# A helical minibinder and its membrane protein target

The starting design is an 88-residue minibinder that lays two helices against its target, a membrane-associated protein in eicosanoid and glutathione metabolism from leotiomyceta.

Target: MAIIQVPDEYGYVLAAAVSTFFTASWLGGRVGSFRKAAQIPYPFEYASFEQVQSAPTPAAKSAMLAFNAAQRAHQNFNENHVTALGAMLVTGLRHPVAAAVLGGLWSVNRVAYAIGYTRSAENGGKGRYWGAVGILAHYTMVLMSAKAAWDLVMG

Starting design: SKAEERFGQAIQKYLSDMAKLFGEETALQRERRAIRRKGPDNLSDADRQRLAELDAEIEAVKKEIDATTARDMAEVTKRVIAAIKAAQ

Folding the sequences together gives this model.
């Protein structure tokens, strides 16, 4: 029977994990400012294609596109948060400093990704380059978590 | 572009370094399990010495994985910034 002991450095993993809770809250709250600027009322999550096409001015259209980008960045984080968090916590049982680095980079990268996305909402999503670090960190944590779990099973 | 090539190279180096280090750790873990499988009452003095060496070697590889992750991911981040700047 494997005994799981928390490594001495596991506090850094927990700090990275907690940072993702603040990142999530920030991303969700951030959408509110963009929603107000775009004048998209609750409960609609996005400005529709028709609303964007019918925008009365270029500024109104730009605000709707930026709102959609902010909401998409928020939803992208939520879609990936469970697996990133889980992989980070599992990886940290065997590789605590690596998990903290990757988890922290993912969390910070999500902020940079969201900012880049909204600034480039009309320009092909150049925030994709910022997203590359987060995608790599997330993918790496998932693979490392599988390795860590395997090693614990095999004892 | 050259910025994108350097970014791709940084990713490939990180993945290659991690694959090498994971392979090293897996081999050491496998050897340790093989010795442990004999049972504690069946271990020679040489077996006990090898287990101590393996514990140290596994810990050293785990620390190298941590250091390599920190170093190579810092380089990947640097190359993303350079690629973003080149695209502006």

Binder residues Ile11, Tyr14, Met18, Thr69 and Met73 cover a largely nonpolar target surface around Leu102, Leu136 and Met144. At one end, the binder meets target Tyr129 and Trp130; at the other, a polar rim of target Arg94, His95, Lys147 and Asp151. Below, residues belong to the binder unless marked as the target's.

All structures and binding outcomes here are computational predictions, not measurements.

## The central surface and its edges

Q: Is the Y14Q+I81F mutant a stronger binder than the starting design?

A: No, it is predicted to be far weaker. Tyr14 originally rests on target Leu136 and Thr140, and Ile81 on target Trp130. The mutant cannot be placed reliably, so its contacts are unknown, though losing the central aromatic ring may be costly.

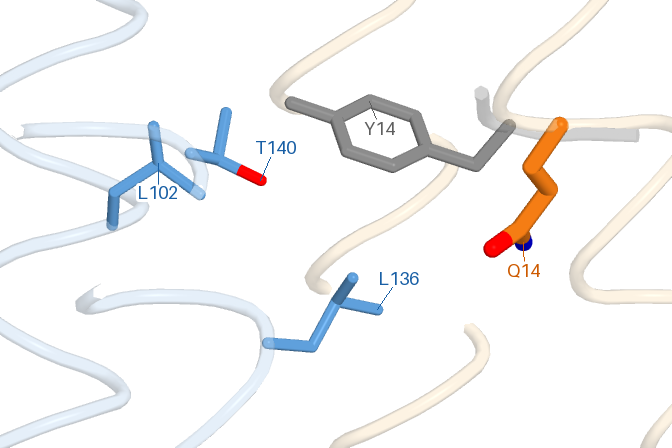
Y14Q overlaid on the earlier pose, with the old side chain gray, the new one orange, and target Leu102, Leu136 and Thr140 blue. These views use one predicted model apiece and draw its polar contacts as dashes; a bond that most other predictions lack is treated as absent in the text.

Q: Is the binder improved by T69W+V80I?

A: It appears not; predicted binding worsens sharply. Thr69 sits against target Ala98 and Leu102, and Val80 against target Tyr129, Trp130 and Val133. No dependable pose emerges with the replacements; tryptophan may be too bulky for threonine's place.

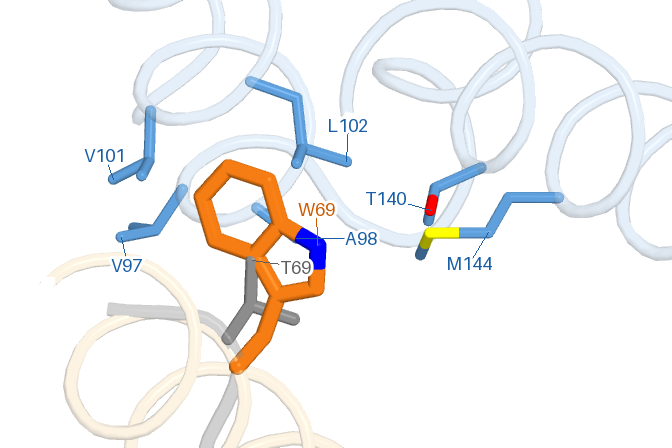
T69W overlaid on the earlier pose, near target Ala98, Val101 and Leu102.

Q: How does I65T+D66L stack up against the starting design?

A: Behind it in predicted binding. Thr65 gives up isoleucine's contact with target His95. Leu66 touches target Val97 and Val101 but cannot reproduce aspartate's hydrogen bond to the backbone of target Ala98. New polar contacts elsewhere apparently fail to compensate.

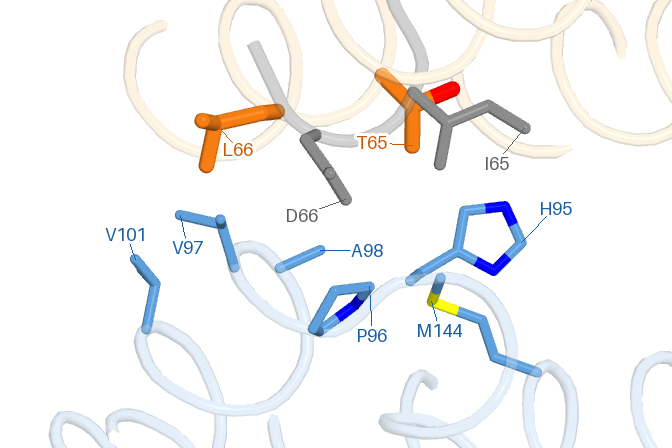
I65T and D66L with target His95, Val97, Ala98 and Val101.

Q: Does I11A+K62R make a stronger binder?

A: No, it is computed to be much weaker, with no trustworthy pose. Ile11 normally lies against target Leu136, which alanine may struggle to reach. Arginine, meanwhile, preserves the positive charge that Lys62 holds near target Arg94.

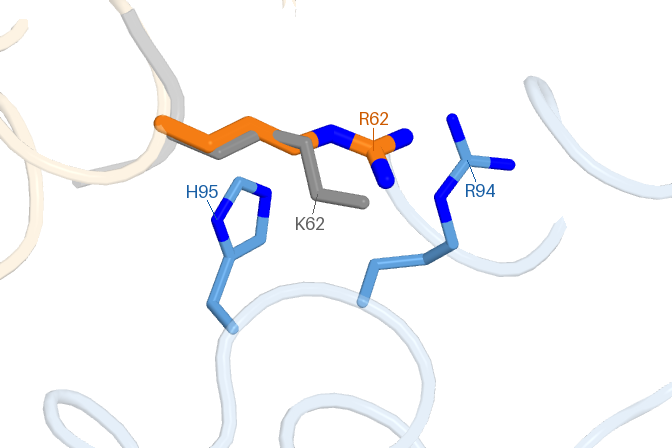
K62R overlaid on the earlier pose, beside target Arg94 and His95.

Q: Does E4K+F22L improve the binder?

A: It appears so, by a large predicted margin, and both mutations carry forward. Lys4 loses glutamate's hydrogen bond to target Tyr129, while Leu22 leans on target Lys147 where phenylalanine met target Met144. Phe7 gains contact with target Tyr129 and Val133, and Tyr14 with target Leu102. The first helix may settle better, but neither mutation can be credited alone.

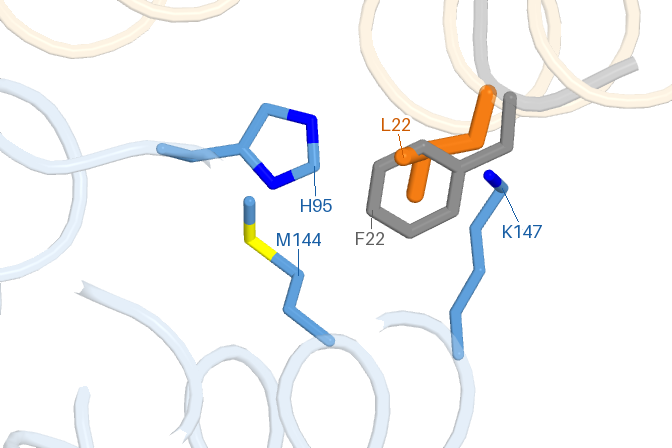
F22L with target His95, Met144 and Lys147.

Q: How does Y14T+M73I compare with the best design so far?

A: Far behind it, by prediction. Thr14 keeps tyrosine's contact with target Leu136 but loses target Leu102 and Thr140. Ile73 lacks methionine's contacts with target Val101 and Leu136. These shorter, branched side chains probably leave the central surface poorly covered.

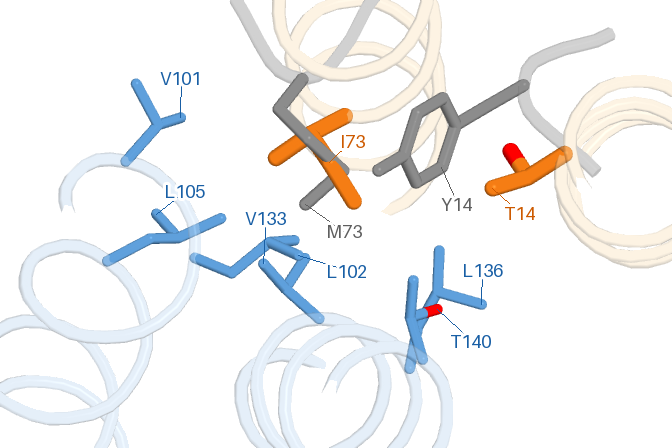
Y14T and M73I with target Leu102, Leu105, Leu136 and Thr140.

Q: Is M18G+K62H stronger than the best design so far?

A: No, its modelled binding is weaker. Glycine removes the side chain lying on target Met144 and may loosen the helix; Phe7 and Ile11 also lose contacts. His62 still touches target Arg94 and His95, without lysine's charge conflict.

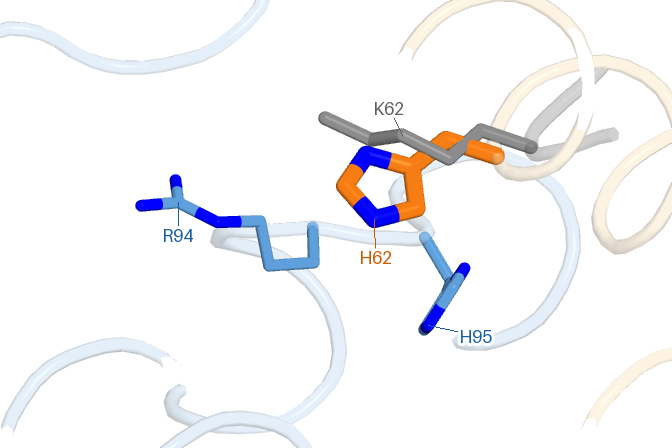
K62H beside target Arg94 and His95.

Q: Is the binder improved by Y14F+E25Q?

A: It appears not; predicted binding falls steeply. Phenylalanine removes the hydroxyl of Tyr14, which sits against target Thr140, and glutamine removes the charge behind Glu25's salt bridge to target Lys147. Either could matter, but the mutant's placement is too uncertain to tell.

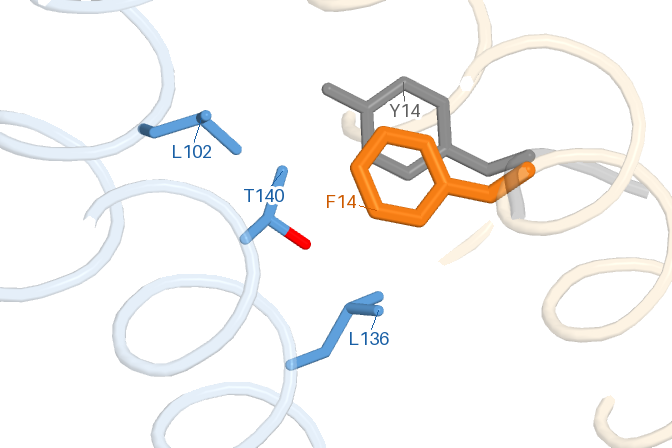
Y14F overlaid on the earlier pose, near target Leu102, Leu136 and Thr140.

## The aromatic end and the polar rim

Q: Where does V76R+A83S stand against the best design so far?

A: Far behind in computed binding. Arg76 meets target Val133 instead of valine's partner, target Leu136, and Ser83 loses alanine's contact with target Tyr129. Phe7 and Tyr14 shed contacts too. A charged side chain probably suits this greasy patch poorly.

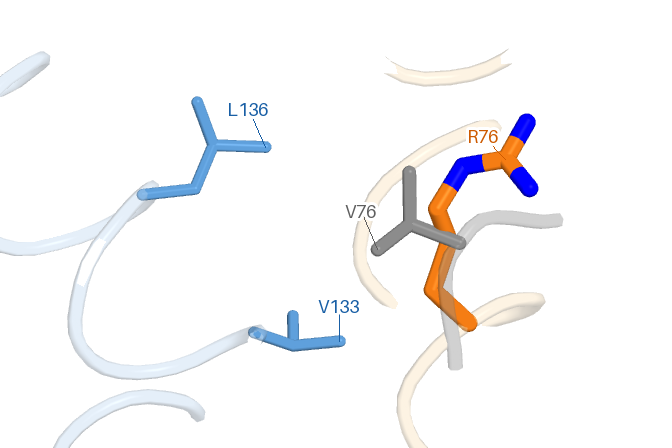
V76R with target Val133 and Leu136.

Q: Is the Q29L+V80Q mutant a stronger binder?

A: Yes, it is predicted to be stronger, and both mutations are kept. Leu29 rests on target Asp151, which glutamine only grazed. Gln80 retains valine's packing against target Trp130 and Val133 and adds hydrogen bonds to the backbone of target Tyr129 and Trp130. Together these gains may outweigh some lost packing by Phe7 and Tyr14.

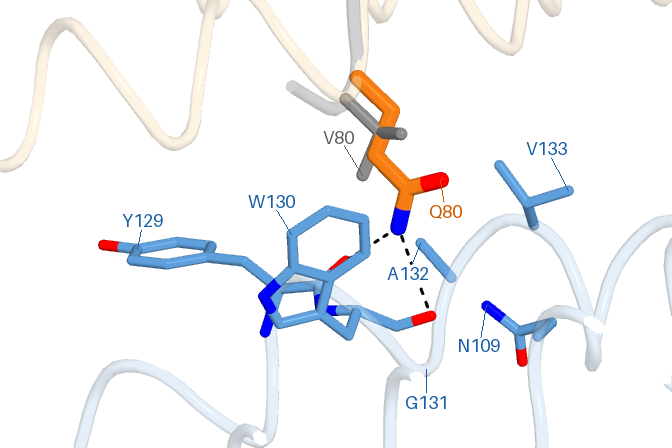
V80Q with target Tyr129, Trp130 and Val133.

Q: Does L15W+D66W improve on that design?

A: It appears not; modelled binding worsens. Trp15 lies against target Leu136, which leucine scarcely reached. Trp66 touches target Val97 and Ala98 but forfeits aspartate's hydrogen bonds to their backbone, again suggesting that bulk is a poor substitute here.

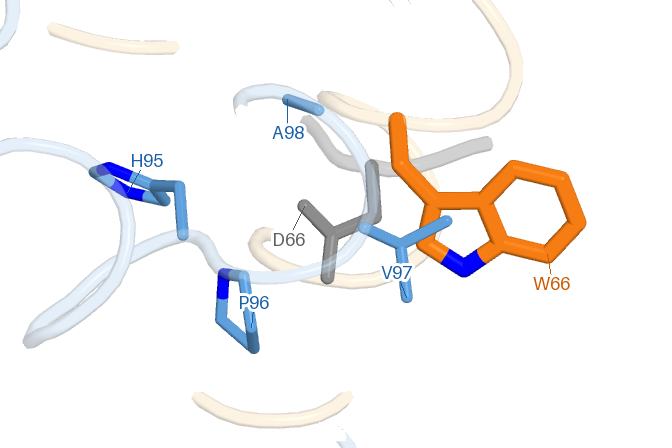
D66W with target His95, Val97 and Ala98.

Q: How does Y14Q+E25Q stack up against the best design so far?

A: It is predicted to fall far behind. Gln14 loses tyrosine's hold on target Thr140 and finds no steady partner. Gln25 hydrogen-bonds to target Lys147, whereas glutamate formed salt bridges with target Arg94 and Lys147 and a hydrogen bond to target His95. A neutral amide likely serves these positive neighbours less well.

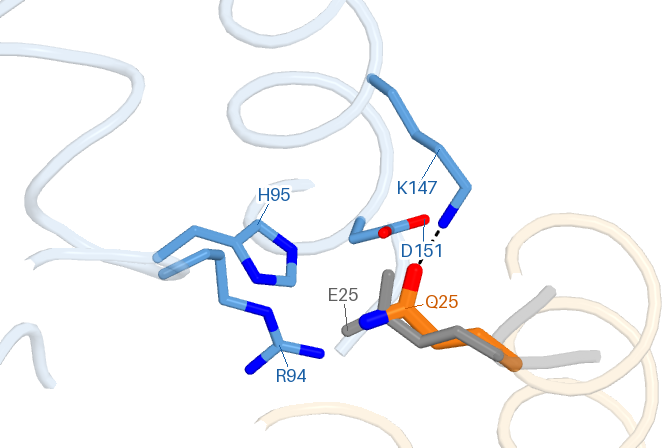
E25Q with target Arg94, His95, Lys147 and Asp151.

Q: Is L15F+L29H stronger than the best design so far?

A: No, predicted binding is about equivalent, and the pair is not kept. Phe15, like leucine, only brushes the target. His29 maintains contact with target Asp151 and adds hydrogen bonds to target Arg94 and the backbone of target Gly155. Losses at Phe7, Tyr14 and Arg36 may offset these.

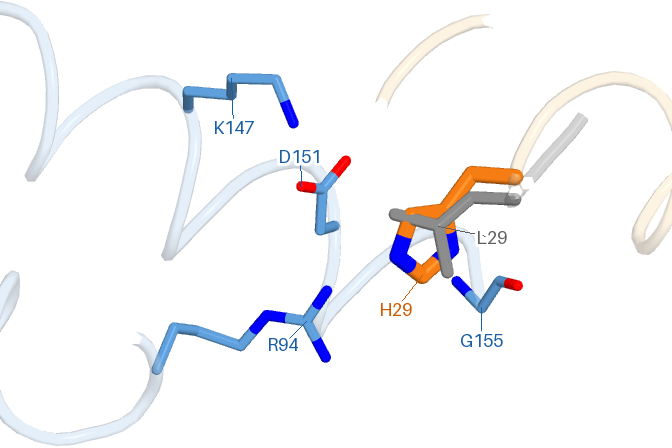
L29H with target Arg94, Asp151 and Gly155.

Q: Is the binder improved by E25N+D66F?

A: It appears not; computed binding is much worse, and the pose is unresolved. The mutations remove both Glu25's salt-bridging charge and the Asp66 carboxylate that bonds to the target backbone, plausibly freeing both helices from the rim.

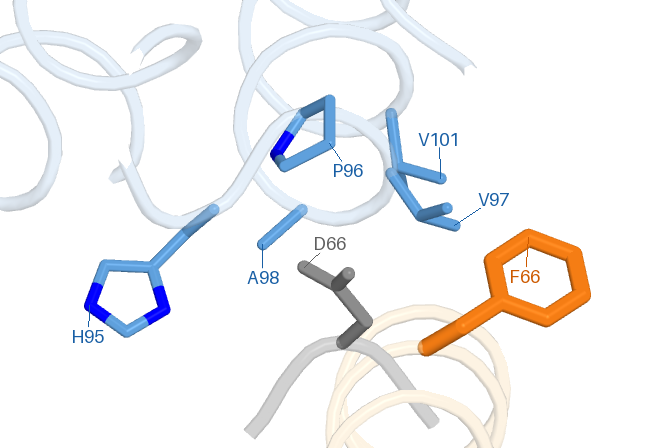
D66F overlaid on the earlier pose, near target His95, Val97 and Ala98.

Q: How does I65N+Q80W fare against the best design so far?

A: Far behind it in predicted binding. Asn65 still touches target His95, though it is less hydrophobic than isoleucine. Trp80 reaches target Ala112 but loses glutamine's hydrogen bonds to the target backbone. The contacts alone do not explain so large a drop.

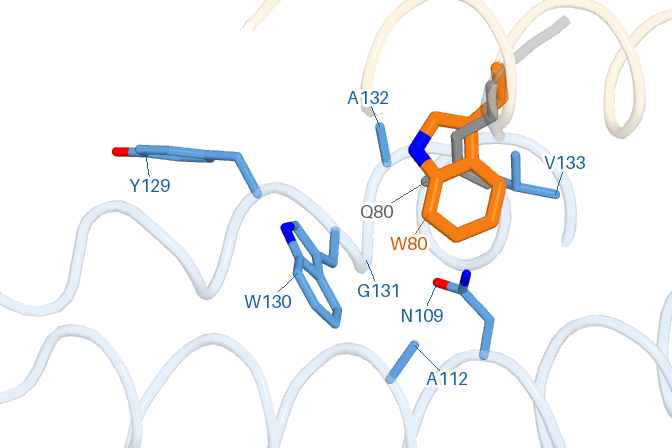
Q80W with target Ala112, Tyr129, Trp130 and Val133.

Q: Does K62Q+Q80F make a stronger binder?

A: No, it is modelled as roughly equivalent and is not carried forward. Gln62 stays on target His95 and removes the like charge near target Arg94. Phe80 trades backbone hydrogen bonds for added contact with target Ala132. Those bonds may be replaceable, or the mutations may offset each other.

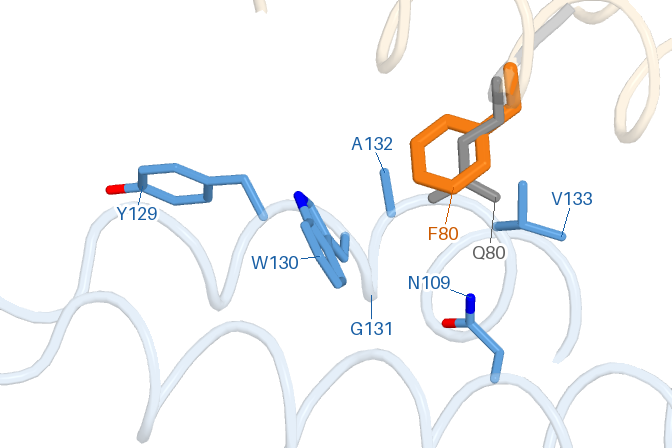
Q80F with target Trp130, Ala132 and Val133.

## The whole interface

The best design overall carries E4K+F22L+Q29L+V80Q and is predicted to bind far better than the start, with a confidently modelled interface.

Final design: SKAKERFGQAIQKYLSDMAKLLGEETALLRERRAIRRKGPDNLSDADRQRLAELDAEIEAVKKEIDATTARDMAEVTKRQIAAIKAAQ

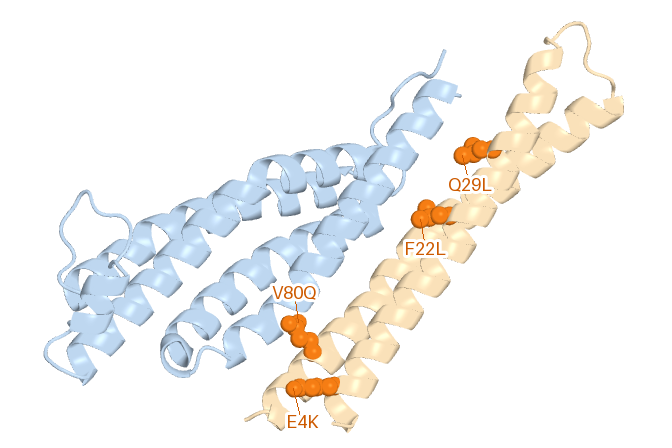
The final complex, with the target pale blue, the binder pale orange, and the E4K, F22L, Q29L and V80Q side chains as orange spheres.

Because every mutant pairs two mutations, preferences at single positions are inferences. The predictions favor broad, mostly nonpolar coverage of the target's helices by Phe7, Ile11, Tyr14, Met18, Thr69 and Met73. At the rim, they favor acidic side chains, with Glu25 bridging target Arg94 and Lys147 and Asp66 bonding to the backbone of target Val97 and Ala98, alongside hydrophobic Ile65 on target His95.

They also favor Lys4 with Leu22, and Leu29 with Gln80, although His29 and Phe80 are tolerated in the pairings tried. They argue against replacing Tyr14, shortening the central hydrophobic side chains, neutralizing Glu25, making position 65 polar or position 66 hydrophobic, and placing arginine at 76 or tryptophan at 69 or 80.